# Editing a nanobody against a histidine kinase

The starting design is a 120-residue nanobody modelled against a largely helical surface of a histidine kinase from Gammaproteobacteria, possibly a single domain of that protein.

Target sequence: MNQPLPQRPENTDGPAVVDSPLTDAECQARKAEFLAMLSHELRTPLSVIKLYVEAIQDGMYDNQDLAFARLDAKFQEFEHLMDELLQRGKE

Starting design: QVQLQESGGGLVQAGGSLRLSCAASGSGVSIVTVDWDRQAPGKQRELVATIIGDRYIYYADSVKGRFTISRDNAKNTVYLQMNSLKPEDTAVYYCNAEIRDGSGGLPDYWGQGTQVTVSS

Numbering is sequential along each chain and follows no antibody scheme. In CDR2, binder I52 and Y56 cover a hydrophobic patch around target L51 and M60, while binder R55 pairs with target D58. Binder Y58 and framework L47 meet target T44. In CDR3, binder E98 and D108 form salt bridges with target R70, and binder L106 rests against target Y61 and L66. All structures and binding effects here are computed predictions, not experimental measurements.

Each round edits the baseline, the best design so far, which changes only when a variant outperforms it.

## Round 1: I52T, R100H, L106G

Binder I52 lies against target L51, Y52 and M60, binder R100 grazes target M60 and D62, and binder L106 contacts target Y61 and L66. The variant greatly underperforms in silico and cannot be placed reliably. Lost hydrophobic surface in both loops is a plausible cause.

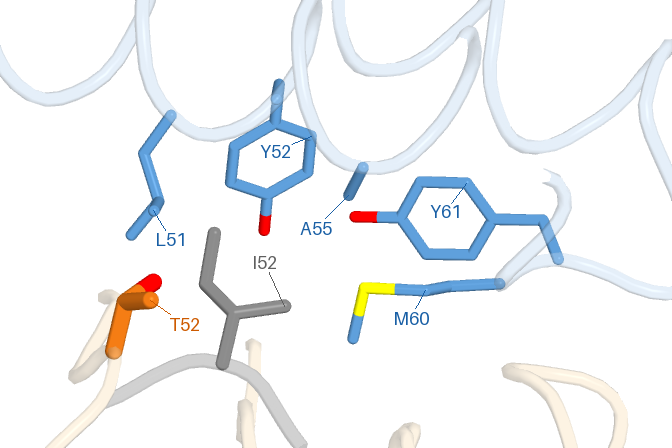
I52T, with the old side chain gray, the new one orange, and target L51, Y52, A55, M60 and Y61 blue. Dashes in these pictures mark polar contacts in a single prediction; the text counts only contacts that most of the models share.

## Round 2: I52V, I57Q, G105D

Valine shortens binder I52 on the hydrophobic patch, while binder I57 and G105, which brush target L51 and L66 respectively, gain polar side chains. A much weaker binder is expected, and its position is uncertain. Even a small cavity at 52 may be costly, although the other edits could be responsible.

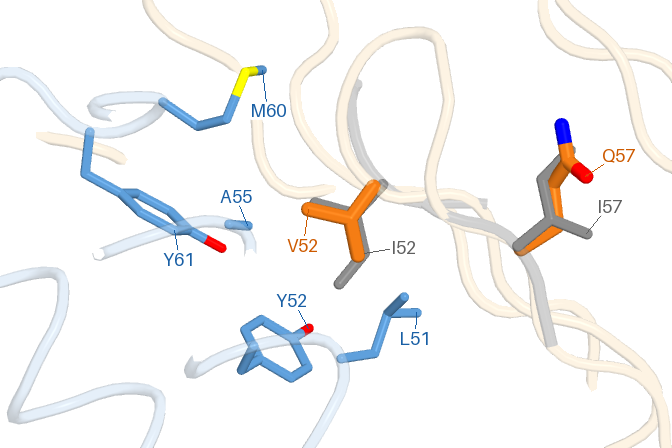
I52V and I57Q near target L51, Y52, A55, M60 and Y61.

## Round 3: Y56T, Y58T

Binder Y56 spans target L51, E54, A55 and M60 and hydrogen-bonds to target D58. Binder Y58 hydrogen-bonds to target T44 and covers target S47 and V48. With both replaced, the design underperforms badly in silico. No dependable complex emerges, probably because threonine retains a hydroxyl but lacks the ring's reach and surface.

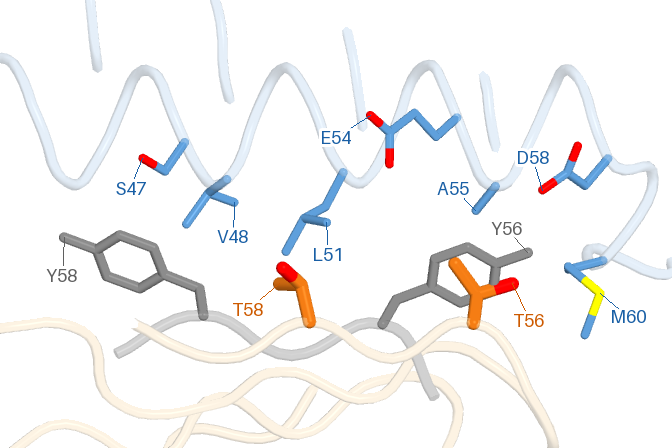
Y56T and Y58T with target S47, V48, L51, E54, A55, D58 and M60.

## Round 4: Y56M, I57F

Methionine replaces the binder tyrosine bonded to target D58, and phenylalanine replaces an isoleucine skimming target L51. This variant is expected to be a far weaker binder. Its placement is unresolved, suggesting that hydrophobicity alone may not substitute for Y56, though I57F could also interfere.

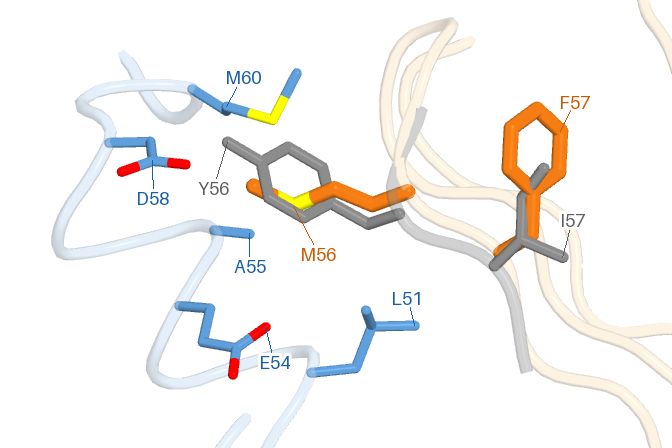
Y56M and I57F beside target L51, E54, A55, D58 and M60.

## Round 5: R100E, G102S, P107D

Of these CDR3 residues, only R100 reaches the target, lightly, at M60 and D62. The variant performs about as well as the baseline in silico and is not kept. None of the new residues holds a lasting target contact, which may explain the tolerance.

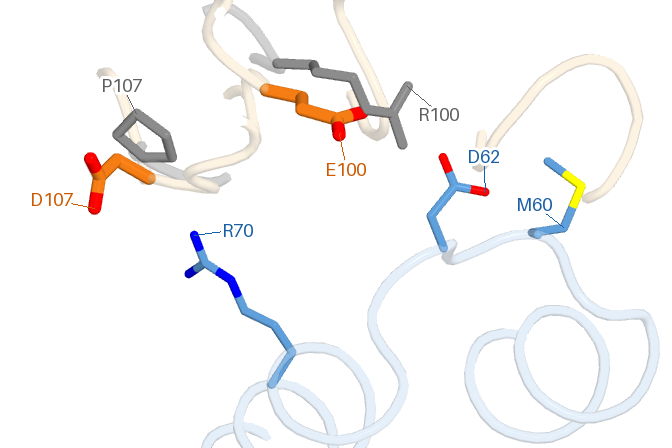
R100E and P107D with target M60, D62 and R70.

## Round 6: V34A, D35N, D108P

Binder V34 makes no stable target contact, binder D35 grazes target K74, and binder D108 pairs with target R70. The variant outperforms the baseline in silico, and all three edits are carried forward. The salt bridge disappears and no new residue steadily engages the target, so contacts do not explain the gain. Proline might favorably restrain CDR3, but its effect is not isolated.

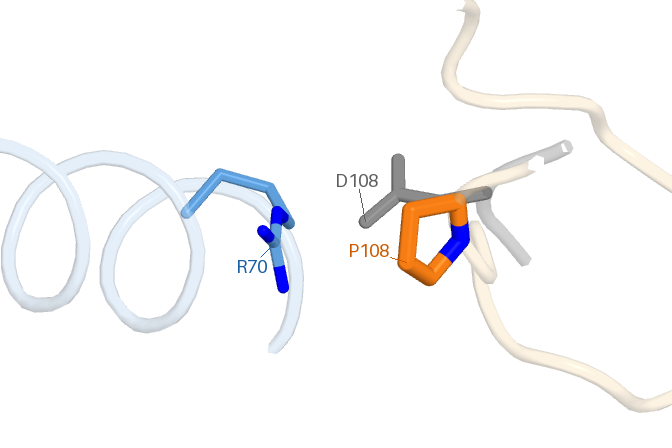
D108P beside target R70.

## Round 7: V29I, Y58H

Binder V29 has no steady partner on the target, whereas Y58 hydrogen-bonds to target T44 and lies against target S47. The result is expected to be a weaker binder. Histidine keeps only the S47 contact, and binder I52 loses target M60. The shorter ring probably cannot reach target T44, though V29I may contribute.

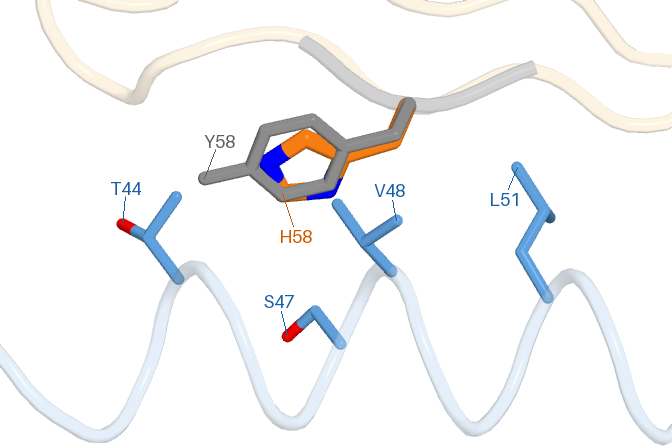
Y58H with target T44, S47, V48 and L51.

## Round 8: R100H, P107D

Neither binder residue consistently touches the target in this baseline. Together the edits are expected to give a stronger binder, which becomes the baseline. Binder H100 brushes target L66, and binder P108 now rests on target R70. A subtle CDR3 rearrangement could be responsible, but neither edit can take sole credit.

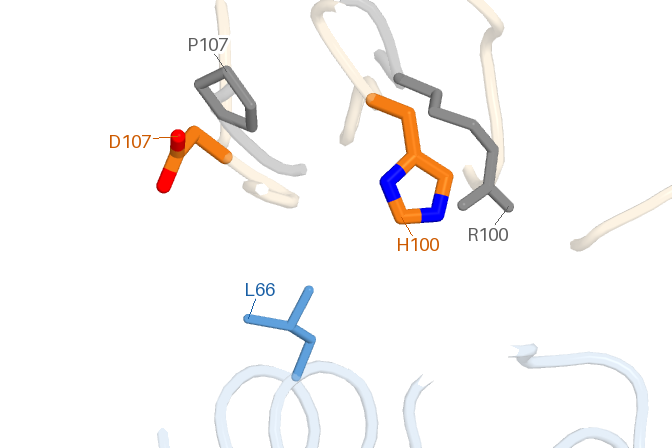
R100H and P107D with target L66.

## Round 9: Y56S, L106F

Serine removes the binder ring spanning target L51, E54, A55 and D58, while phenylalanine enlarges the residue against target Y61, L66 and R70. In silico, the pair underperforms by a wide margin, leaving no trustworthy binding mode. Loss of the tyrosine, crowding at 106, or both could account for this.

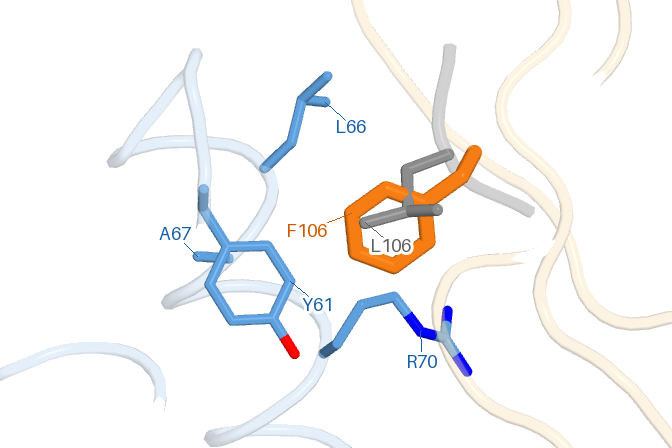
L106F, laid onto the earlier design's pose, with target Y61, L66, A67 and R70.

## Round 10: I52F

This lone edit puts an aromatic ring where binder I52 meets target L51, Y52 and M60. The design is expected to be a much weaker binder and has no reliable placement. Since smaller residues also fare poorly, albeit alongside other edits, the site appears to select for isoleucine's size and shape.

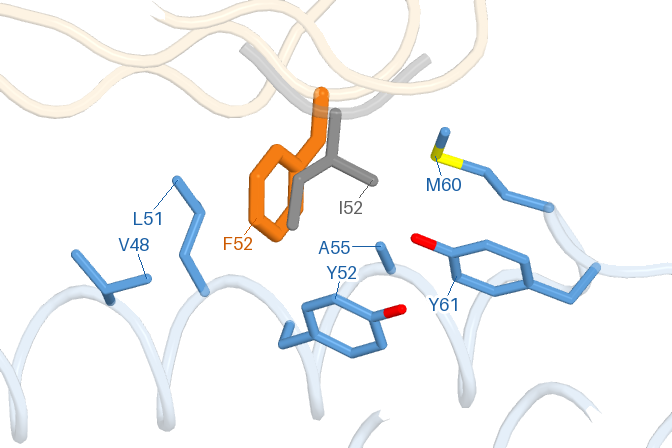
I52F among target V48, L51, Y52, A55, M60 and Y61.

## Round 11: Y58H, E98K, G104K

Binder Y58 hydrogen-bonds to target T44, binder E98 bonds to target Y52 and pairs with target R70, and binder G104 skims target L66. The variant underperforms severely in silico, with no well-defined complex. Lysine at 98 would plausibly repel target R70, compounding any cost of Y58H.

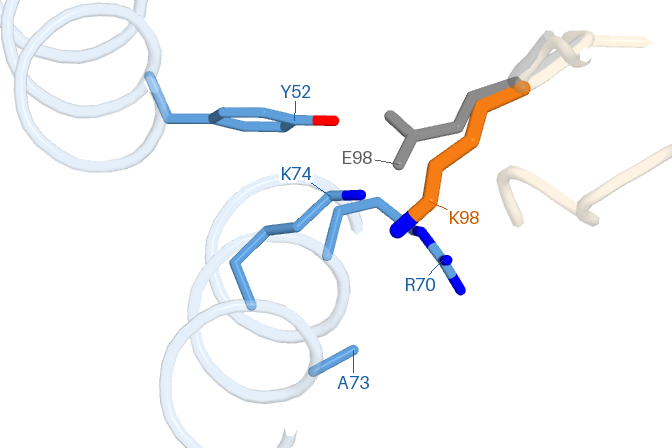
E98K, laid onto the earlier design's pose, with target Y52, R70, A73 and K74.

## Round 12: I52M, E98D, L106Y

These edits alter binder I52 on the hydrophobic patch, E98 at target Y52 and R70, and L106 at target Y61, L66 and R70. A far weaker binder is expected, and its orientation is uncertain. Methionine stays hydrophobic and aspartate stays acidic, so shape and reach may matter, though tyrosine's bulk could be sufficient explanation.

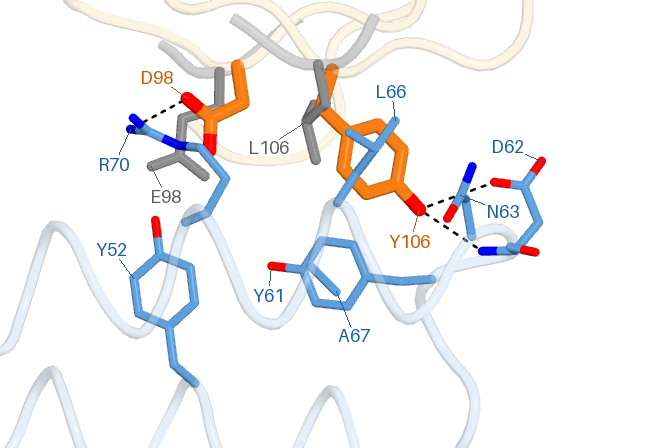
L106Y and E98D near target Y52, Y61, L66 and R70.

## Round 13: T50I, P108I

Binder T50 contacts target L51, and binder P108 contacts target R70. The double edit greatly underperforms in silico. Both contacts survive, I50 adds target V48, binder I52 gains target A55, and binder T33 and E98 hydrogen-bond to target Y61. However, binder L47, E98 and L106 lose packing against target T44, Y52 and R70, respectively. The interface may shift into a poorer overall fit.

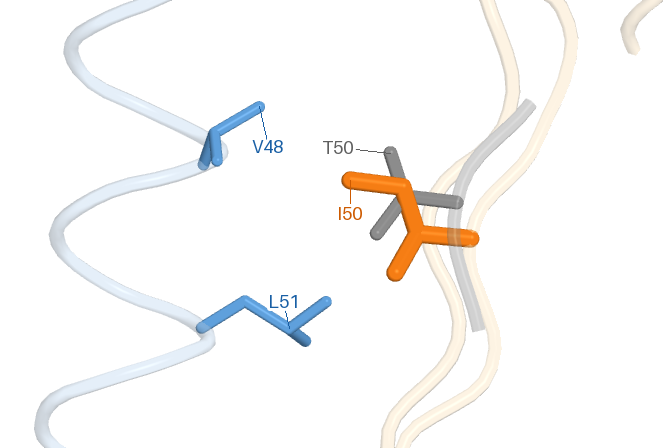
T50I beside target V48 and L51.

## Round 14: G53F

Binder G53, lacking a side chain, only grazes target M60. With phenylalanine there, the design outperforms the baseline in silico and replaces it. The ring lies against target A55, M60 and Y61, and binder R55 also gains contact with target M60. The benefit likely comes from covering hydrophobic surface that glycine leaves open where a target helix meets a loop.

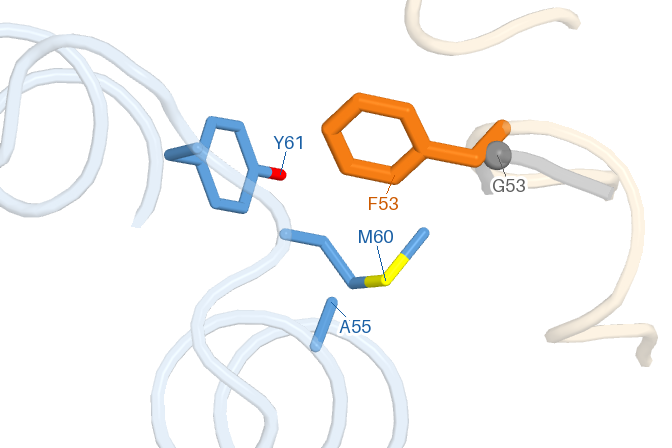
G53F with target A55, M60 and Y61.

## Round 15: A34V, F53G, P108D

Three binder positions revert: A34, without steady target contact; F53, on target A55, M60 and Y61; and P108, on target R70. This combination is expected to be a much weaker binder. D108 regains its salt bridge, but G53 merely brushes target M60, and binder R55 loses that residue. Removing the ring probably explains part of the decline, which the restored charge pair does not offset.

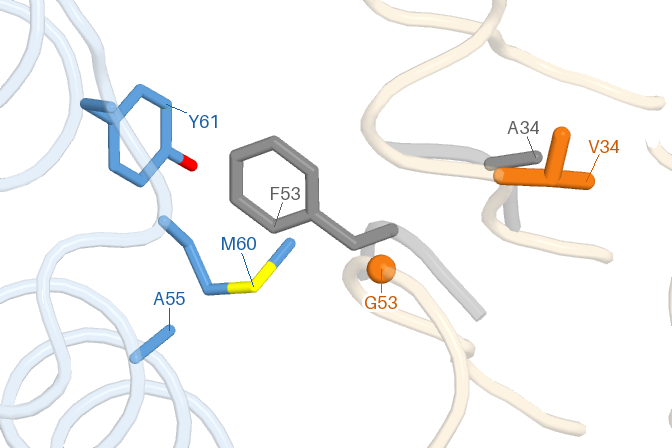
F53G and A34V with target A55, M60 and Y61.

## Round 16: T50R, Y56H

Binder T50 now lightly touches target V48, while Y56 retains its broad contact and its hydrogen bond to target D58. The variant underperforms heavily in silico and cannot be positioned with confidence. Arginine may suit the nonpolar surroundings poorly, and histidine may fall short of tyrosine's reach.

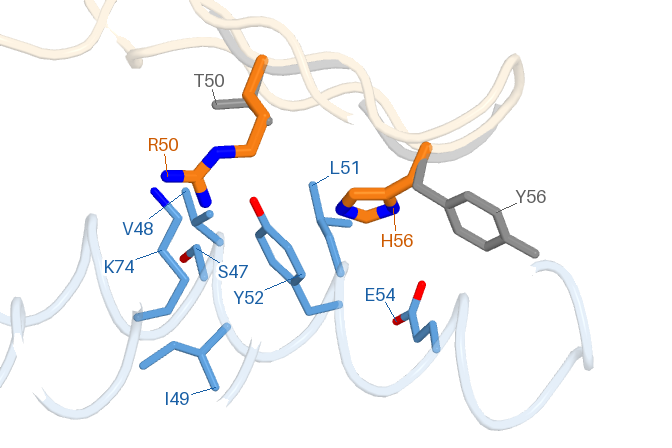
Y56H and T50R, laid onto the earlier design's pose, near target S47, V48, L51, Y52 and E54.

## Round 17: L106R

Binder L106 nestles against target Y61, L66 and R70. Replacing it with arginine is expected to give a weaker binder. Only a glancing contact with target R70 remains, and binder R55 loses target M60. A positive charge seems ill suited to a hydrophobic site bordered by another arginine.

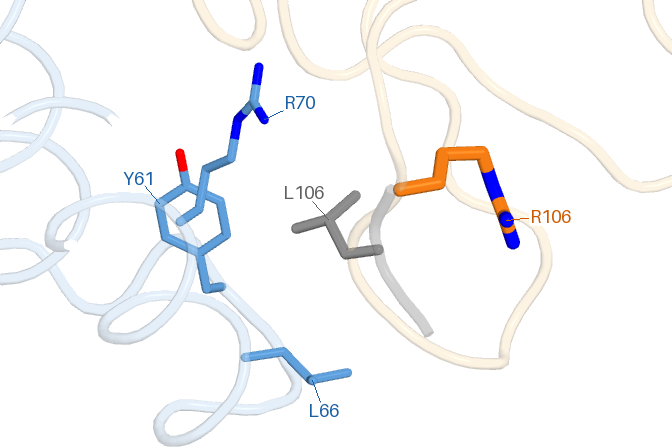
L106R with target Y61, L66 and R70.

## Round 18: H100R, G104W

Binder H100 and G104 both brush target L66. In silico the variant is roughly level with the baseline, which is retained. R100 forms a salt bridge with target D62 and lies against target L66, while W104 finds no lasting partner. Either these added contacts contribute little or the edits offset each other.

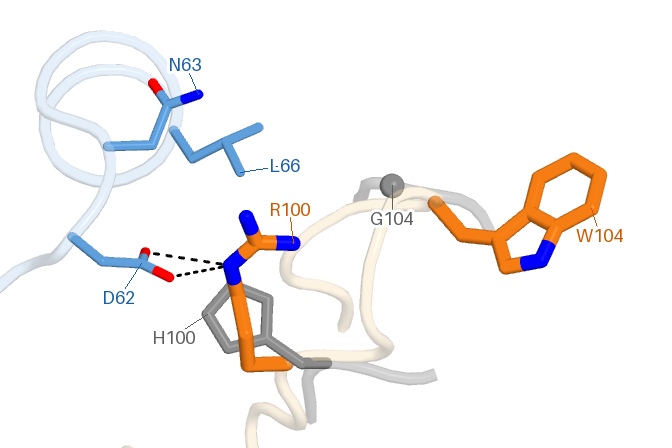
H100R and G104W with target D62, N63 and L66.

## The retained edits: V34A, D35N, G53F, R100H, P107D, D108P

The best design is that of round 14, which includes the edits from rounds 6 and 8. It is expected to be a far stronger binder than the starting design, and its interface is predicted with confidence.

Final design: QVQLQESGGGLVQAGGSLRLSCAASGSGVSIVTANWDRQAPGKQRELVATIIFDRYIYYADSVKGRFTISRDNAKNTVYLQMNSLKPEDTAVYYCNAEIHDGSGGLDPYWGQGTQVTVSS

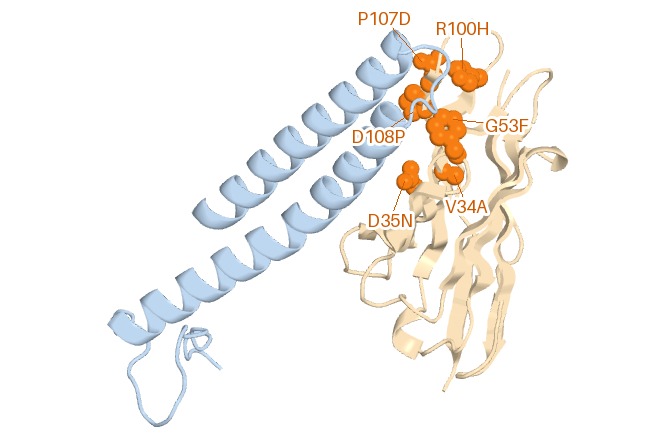
The final complex, with the target pale blue, the binder pale orange, and side chains that differ from the start as orange spheres.

The predictions favor a closely fitted CDR2 over target L51, Y52, A55, M60 and Y61, with isoleucine at binder position 52 and phenylalanine at 53. Tyrosines at 56 and 58 add broad packing and hydrogen bonds to target D58 and T44. In CDR3, they favor glutamate at 98, reaching target Y52 and R70, and leucine at 106 against target Y61, L66 and R70. Single edits support the choices at 52, 53 and 106; the others, including proline at 108, rest on combined edits.

They disfavor resizing binder I52, replacing either tyrosine, enlarging T50, or placing positive charge at 98 or 106 near target R70. Additional salt bridges do not reliably improve predicted binding, and the clearest gain comes from covering open hydrophobic surface while preserving the existing fit.